Side-chain lessons from a minibinder against a Laccaria WD40 repeat-like protein

A lone tryptophan sat among the strands and loops of this binding site, on a WD40 repeat-like protein from Laccaria, possibly a single domain of it.

Target sequence: MNATLPLYDCKLTLFRHTKPINVVKVSPDGRKLLSGADDGMLIIWNLEDGSEEQTISVAFNGPVTSAAWISVSQGTPNQAFTFGTADGNLFVYAYHTNYYDFAFSAVAHNGVIEDIAFDTYHKRLATAGNGCTKLWEIDEKCFPMDDEVELPAPDSHPLALERNADF

Starting binder, 63 residues: PAVRDDVRYELVEVEIEGRRRRVVRDAEGNLSPPRAPVVVDGLTVFGIINADGEPVIVVFEER

The predicted pose of the binder on its target:
Amino acid sequence: MNATLPLYDCKLTLFRHTKPINVVKVSPDGRKLLSGADDGMLIIWNLEDGSEEQTISVAFNGPVTSAAWISVSQGTPNQAFTFGTADGNLFVYAYHTNYYDFAFSAVAHNGVIEDIAFDTYHKRLATAGNGCTKLWEIDEKCFPMDDEVELPAPDSHPLALERNADF
Amino acid sequence: PAVRDDVRYELVEVEIEGRRRRVVRDAEGNLSPPRAPVVVDGLTVFGIINADGEPVIVVFEER
Repeated sequence: MNATLPLYDCKLTLFRHTKPINVVKVSPDGRKLLSGADDGMLIIWNLEDGSEEQTISVAFNGPVTSAAWISVSQGTPNQAFTFGTADGNLFVYAYHTNYYDFAFSAVAHNGVIEDIAFDTYHKRLATAGNGCTKLWEIDEKCFPMDDEVELPAPDSHPLALERNADF
Repeated sequence: PAVRDDVRYELVEVEIEGRRRRVVRDAEGNLSPPRAPVVVDGLTVFGIINADGEPVIVVFEER
């Protein structure tokens, strides 16, 4: 019944979310952590010291249910990230100067976005929700291009170029 | 900051019905199964609800 694990050290204990945590994702370079929870908060953490670098509230859209890091430019880890919410919205944030700035959102699924995966080789984002899988091609500016299919390799739709959006 | 240095957790492996599972154990022996586990290159990160009902992210590092 019992087992001894290899040597694992408890590095950090992070108390900030007020409702159950649904997703955690370590950045490609291991320096940052995304967390998303039922409290509608998406938090970016510094894994060196556990400090909260940025917090995004989407409580109106419900729980944060899925997330992924996005990097399409060579040598630029932690370039962008995406997350999905219980109401089916997909959000993309991209690094600009000193913080992640809003880049794009879309109604991706008619229901909870259950999973998001990014393929760094093909520069494609896959989102899953309500029995549907969608593929999104991402250009050099980390904006997904909307494609809708039940199965792989849909037609691509280019997205508008990223700029600092003033919304 | 959200970090609490006075709260420690252990990563343990338990066997339940022939299957090995990784869980978080507090100083009092309470077990918390992970809700959102992630393993990346020497880091293991869990979101849990602790024995007091609090959501917490626990980051483990392999030596």

All structures and outcomes here were computed, not measured, with each effect inferred by comparing predicted interfaces. Every substitution was made in the binder, starting from the best design so far.

1. Ala36Gly removed a fourth-strand methyl group that rested on target Val23. This candidate was predicted to bind about as strongly as the starting design, which was retained. Gly36 only grazed target Val24, so the methyl group apparently contributed little.

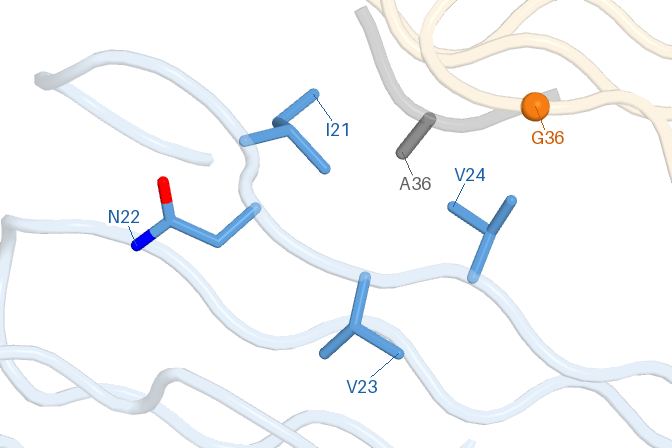
Ala36Gly beside target Val23 and Val24, with the old side chain gray, the new one orange and target residues blue. Dashes in these pictures mark polar contacts in a single prediction; the text goes by what most predictions agree on, which may be fewer bonds.

2. Val3Asn changed a loop residue lying against target Gly50, and Glu62Arg a sixth-strand residue against target Tyr8. The binder with both was predicted to outbind the starting design by a wide margin and became the best design so far. Asn3 hydrogen-bonded to the backbone of target Thr13 and packed against Leu14, while Arg62 touched target Leu7 and Tyr8. Binder Glu61 also gained a salt bridge to target Lys11. An amide plausibly suited the exposed backbone better than valine, but neither substitution could be credited alone.

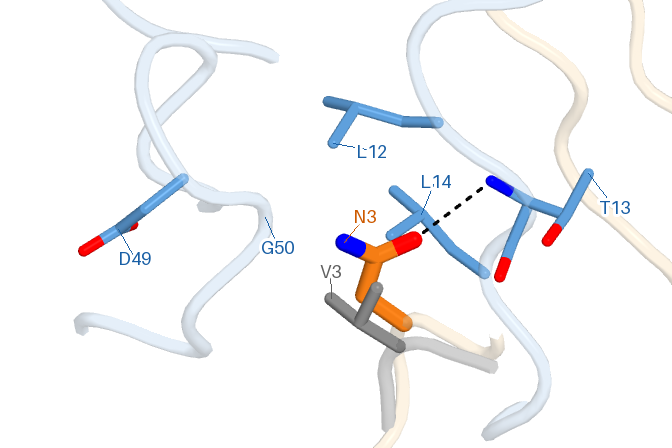
Val3Asn with target Thr13, Leu14 and Gly50.

3. Leu11Val shortened a first-strand side chain touching target Leu5 and Tyr8, and Val56Asn made a sixth-strand contact with target Phe15 polar. The computed outcome was negative for binding, and the pair was dropped. Both positions kept their partners, but binder Glu61 lost its salt bridge to target Lys11. That loss or poorer hydrophobic packing may have been responsible.

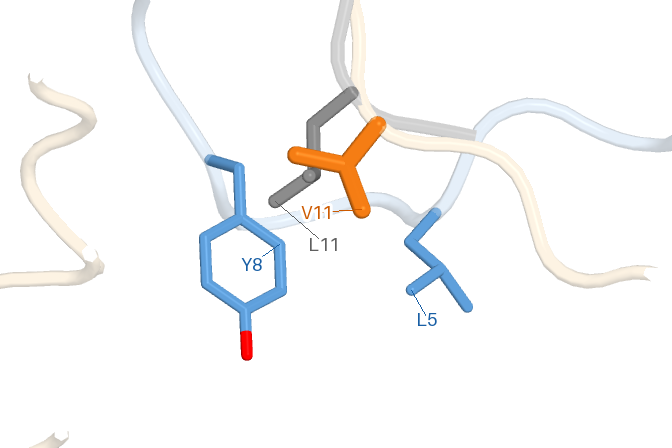
Leu11Val with target Leu5 and Tyr8.

4. Ala2Arg enlarged a loop residue that touched target Trp45 and shared a backbone hydrogen bond with Phe15; Arg62Phe replaced the side chain against target Leu7 and Tyr8. With both applied, binding was expected to weaken, so neither was kept. Phe62 held the same neighbors. Arg2 formed a salt bridge with target Glu52 but also approached Arg16, where repulsion may have outweighed the gain, although Phe62 could not be cleared.

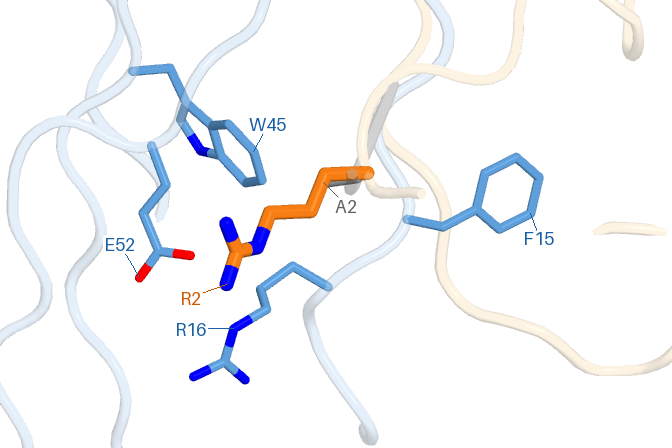
Ala2Arg with target Phe15, Arg16, Trp45 and Glu52.

5. Ala2Tyr altered the same position by target Trp45, and Arg4Asn a loop residue that hydrogen-bonded to target Thr13 and lay on Phe15. According to the model, the pair sharply decreased binding, and it was rejected. Tyr2 added contact with target Arg16 and a hydrogen bond to Glu52. Asn4 kept arginine's partners, but binder Val7 lost its hydrogen bond to target Thr13. The added contacts may have come at the cost of a less well-seated loop.

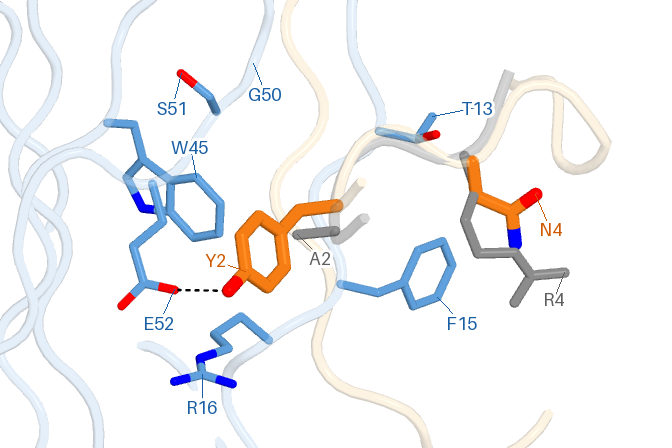
Ala2Tyr and Arg4Asn with target Thr13, Phe15, Arg16, Trp45 and Glu52.

6. Asn3Ser shortened the side chain that hydrogen-bonded to target Thr13 and touched Leu14. This candidate was predicted to bind more weakly than the best design so far and was set aside. Ser3 merely brushed its surroundings, probably being too short to reach the target backbone.

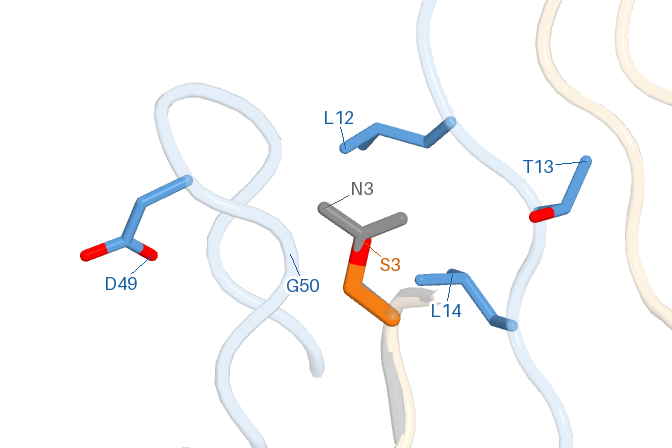
Asn3Ser with target Leu12, Thr13, Leu14, Asp49 and Gly50.

7. Ile57Val trimmed a sixth-strand residue nestled against target Leu14, Ile21 and Trp45. The resulting binder roughly matched the best design so far in predicted strength and did not replace it. Val57 lost the tryptophan but kept the other contacts and its backbone hydrogen bond to target Leu14, which apparently sufficed.

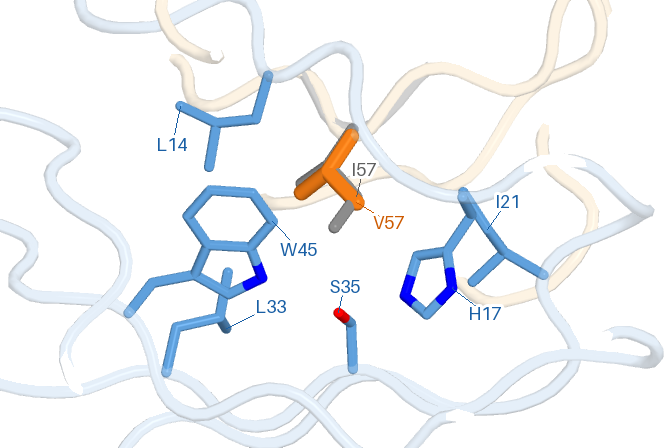
Ile57Val with target Leu14, Ile21 and Trp45.

8. Glu10Asp shortened a first-strand acid that only skimmed target Thr4. The computed outcome was flat for binding, and glutamate stayed. Asp10 made no lasting contact, consistent with a peripheral position.

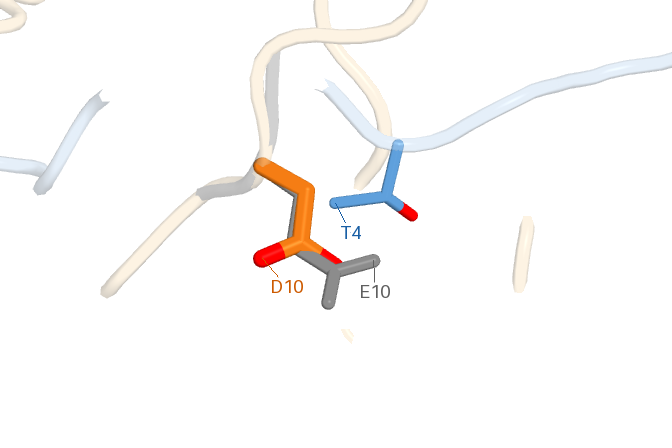
Glu10Asp near target Thr4.

9. Asp5Glu lengthened a loop residue with no stable target contact, while Ile57Val again trimmed the side chain by target Leu14, Ile21 and Trp45. With both applied, binding was expected to persist about unchanged, and neither was adopted. Glu5 just reached target Thr13, and Val57 again lost Trp45. Since Ile57Val alone had been neutral, Asp5Glu probably mattered little.

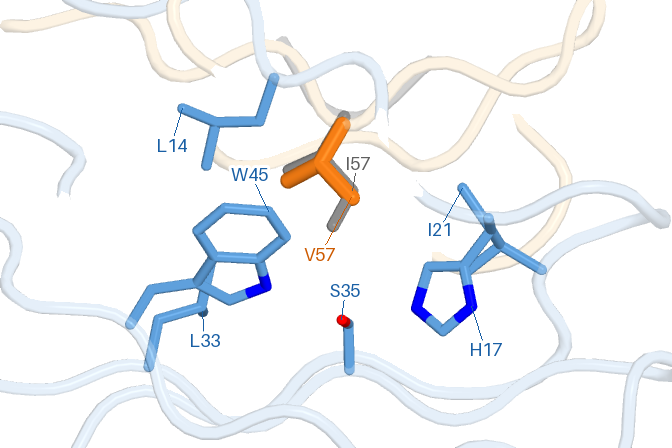
Ile57Val with target Leu14, Ile21 and Trp45.

10. Val59Ala cut back a sixth-strand residue that touched target Lys11, Leu12 and Leu47. In the model this decreased binding, so valine stayed. Ala59 preserved the backbone hydrogen bonds to target Lys11 and Leu12 but packed only against Leu12. Strand pairing apparently needed the support of a side chain large enough to cover the hydrophobic patch.

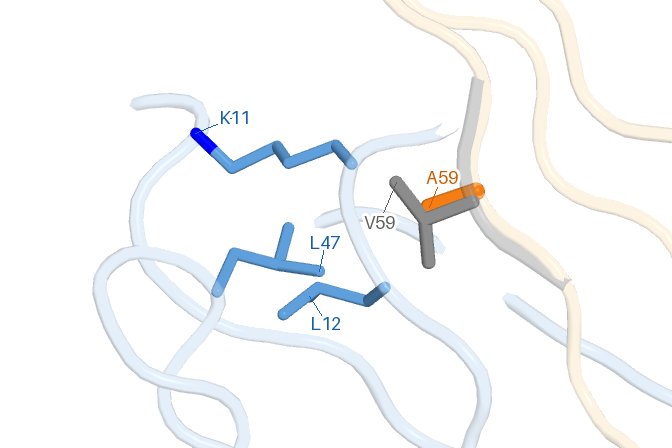
Val59Ala with target Lys11, Leu12 and Leu47.

11. Pro55Ala removed a sixth-strand ring lying along target His17, Thr18, Lys19 and Ile21. This candidate was predicted to bind about as well as the best design so far, which stood. Ala55 retained only target His17 and Ile21, suggesting that the other loop contacts were dispensable.

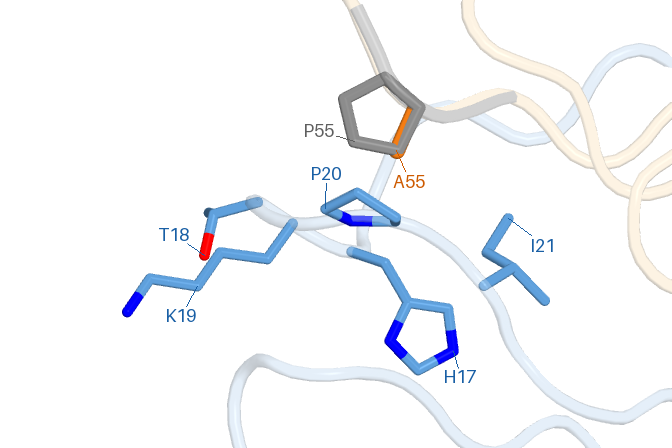
Pro55Ala with target His17, Thr18, Lys19 and Ile21.

12. Arg8Asn replaced a loop residue leaning on target Cys10. The binder with it was predicted to match the best design so far and was not carried forward. Asn8 made no persistent contact, and binder Val7 lost its hydrogen bond to target Thr13. Losing that bond was therefore unlikely to explain candidate 5 by itself.

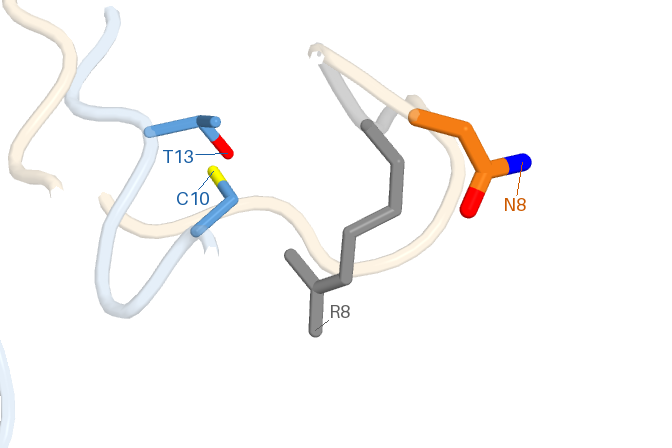
Arg8Asn near target Cys10 and Thr13.

13. Asn3Gln lengthened the amide that met target Thr13 and Leu14. The computed outcome was negative for binding, and asparagine stayed. Gln3 still hydrogen-bonded to the backbone of target Thr13 but packed against Leu12 in place of Leu14. Taken with serine, this suggested that asparagine had the length to bond and pack snugly at once.

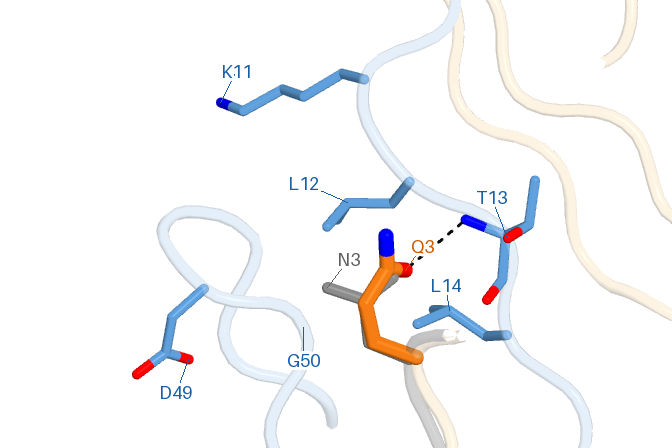
Asn3Gln with target Leu12, Thr13 and Leu14.

14. Arg4Asn again changed the residue on target Thr13 and Phe15, while Arg22Ser shortened a second-strand side chain touching target Leu5. With both applied, binding was expected to weaken greatly, and they were discarded. Ser22 fell out of contact, and Asn4 bonded less fully to target Thr13. Binder Ala2 and Leu11 also lost backbone hydrogen bonds to target Phe15 and Leu5, respectively. Arg4Asn was shared with the steep decline in candidate 5, making it a suspect, though it was never tested alone.

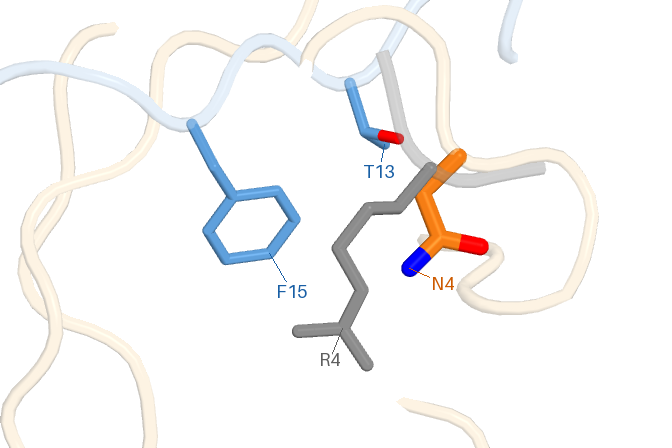
Arg4Asn with target Thr13 and Phe15.

15. Arg62Lys exchanged one base for another against target Leu7 and Tyr8. According to the model, binding was essentially unaffected, and arginine stayed. Lys62 kept both contacts, presumably through its similarly long aliphatic stem.

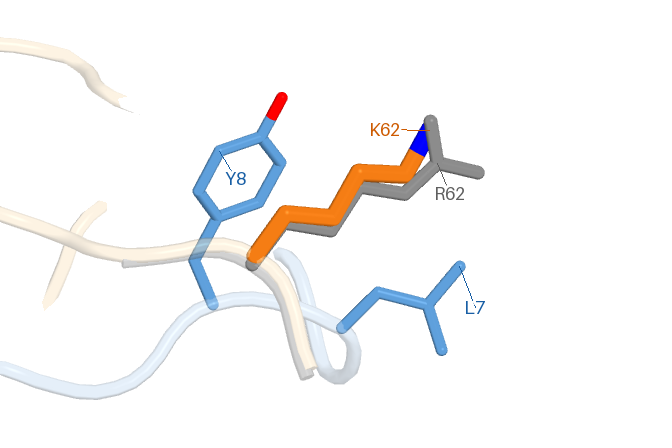
Arg62Lys with target Leu7 and Tyr8.

16. Arg62Val put a short, uncharged side chain by the same target Leu7 and Tyr8. This candidate was predicted to bind about as strongly as the best design so far and was not adopted. Val62 touched only target Tyr8, so positive charge seemed unnecessary here. The gain in candidate 2 thus probably came from Asn3, from removing Glu62, or from both.

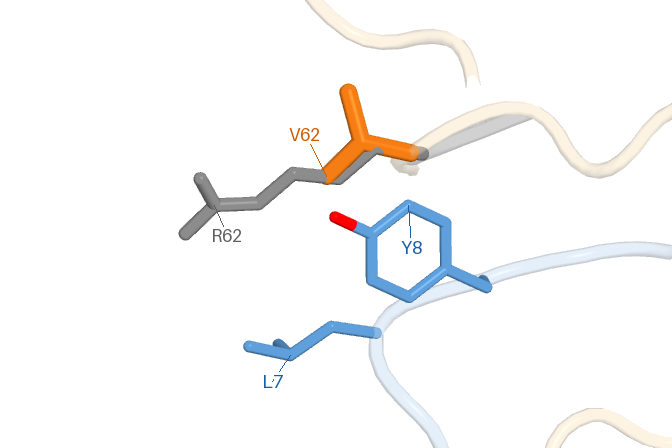
Arg62Val with target Leu7 and Tyr8.

17. Glu13Tyr changed a first-strand residue that paired with the backbone of target Ala3 and touched Leu5; Val38Ile enlarged a fourth-strand residue on target Val24. The binder with both underperformed the best design so far in the prediction and was dropped. Ile38 added contact with target Lys25, whereas Tyr13 lost both partners and only grazed target Asn2. The broken backbone pairing was the likelier cause, though it was not isolated.

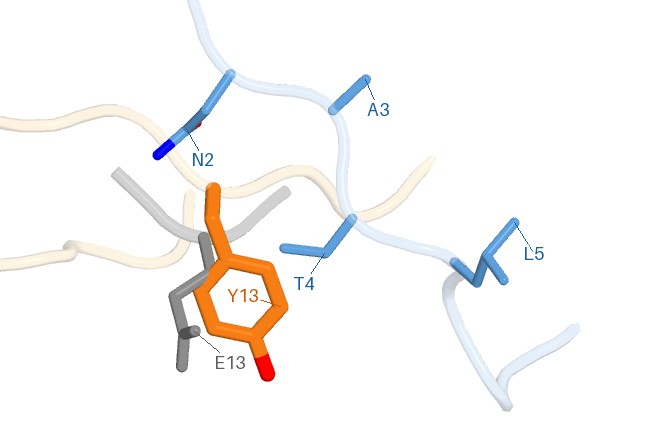
Glu13Tyr with target Asn2, Ala3 and Leu5.

18. Val38Glu placed an acid at the position touching target Val24. The computed outcome was positive for binding, and the substitution was kept. Glu38 stretched along target Val24, Lys25 and Val26 and hydrogen-bonded to the Val26 backbone, while binder Ala36 gained contact with target Ile21. Glutamate probably suited this strand because its stem could pack while its tip accepted a hydrogen bond.

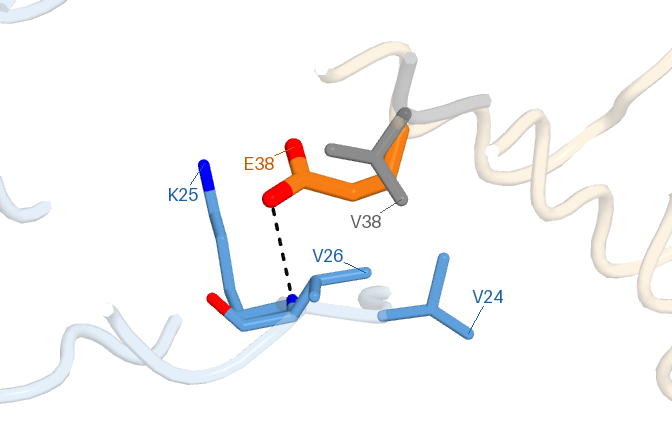
Val38Glu with target Val24, Lys25 and Val26.

Candidate 18 was the best design overall, carrying Val3Asn, Val38Glu and Glu62Arg. Its interface was modelled with confidence, and its predicted binding was far stronger than that of the start.

Final binder: PANRDDVRYELVEVEIEGRRRRVVRDAEGNLSPPRAPEVVDGLTVFGIINADGEPVIVVFERR

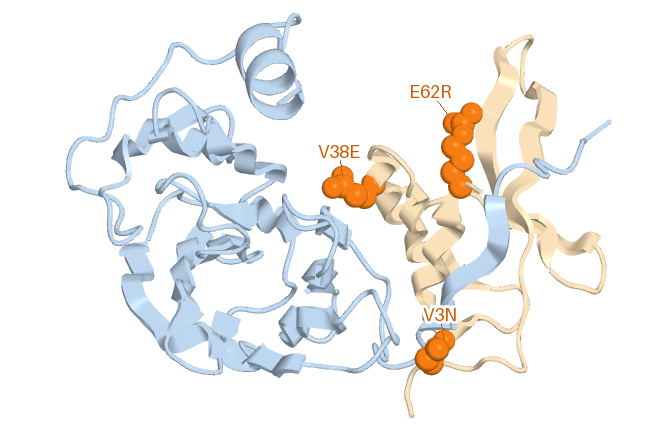
The final complex, with the target pale blue, the binder pale orange and side chains that differ from the start as orange spheres.

The predictions favored a binder that paired with the target's backbone, through binder positions 57, 59, 61 and 63 along target Leu7 to Leu14, and positions 11 and 13 along target Ala3 to Leu5. Position 59 needed more hydrophobic bulk than alanine to reach target Leu47, while 57 accepted isoleucine or valine. Polar side chains were favored where they reached target backbone: asparagine at 3 for Thr13, and glutamate at 38 for Val26. Binder positions 5, 8, 10, 36, 55 and 62 tolerated the modest or trimming changes tried.

The predictions argued against serine or glutamine at binder position 3 and alanine at 59. Less certainly, because these changes came in pairs, they disfavored bulky residues at 2, tyrosine at 13, and giving up Arg4, Leu11, Arg22 or Val56.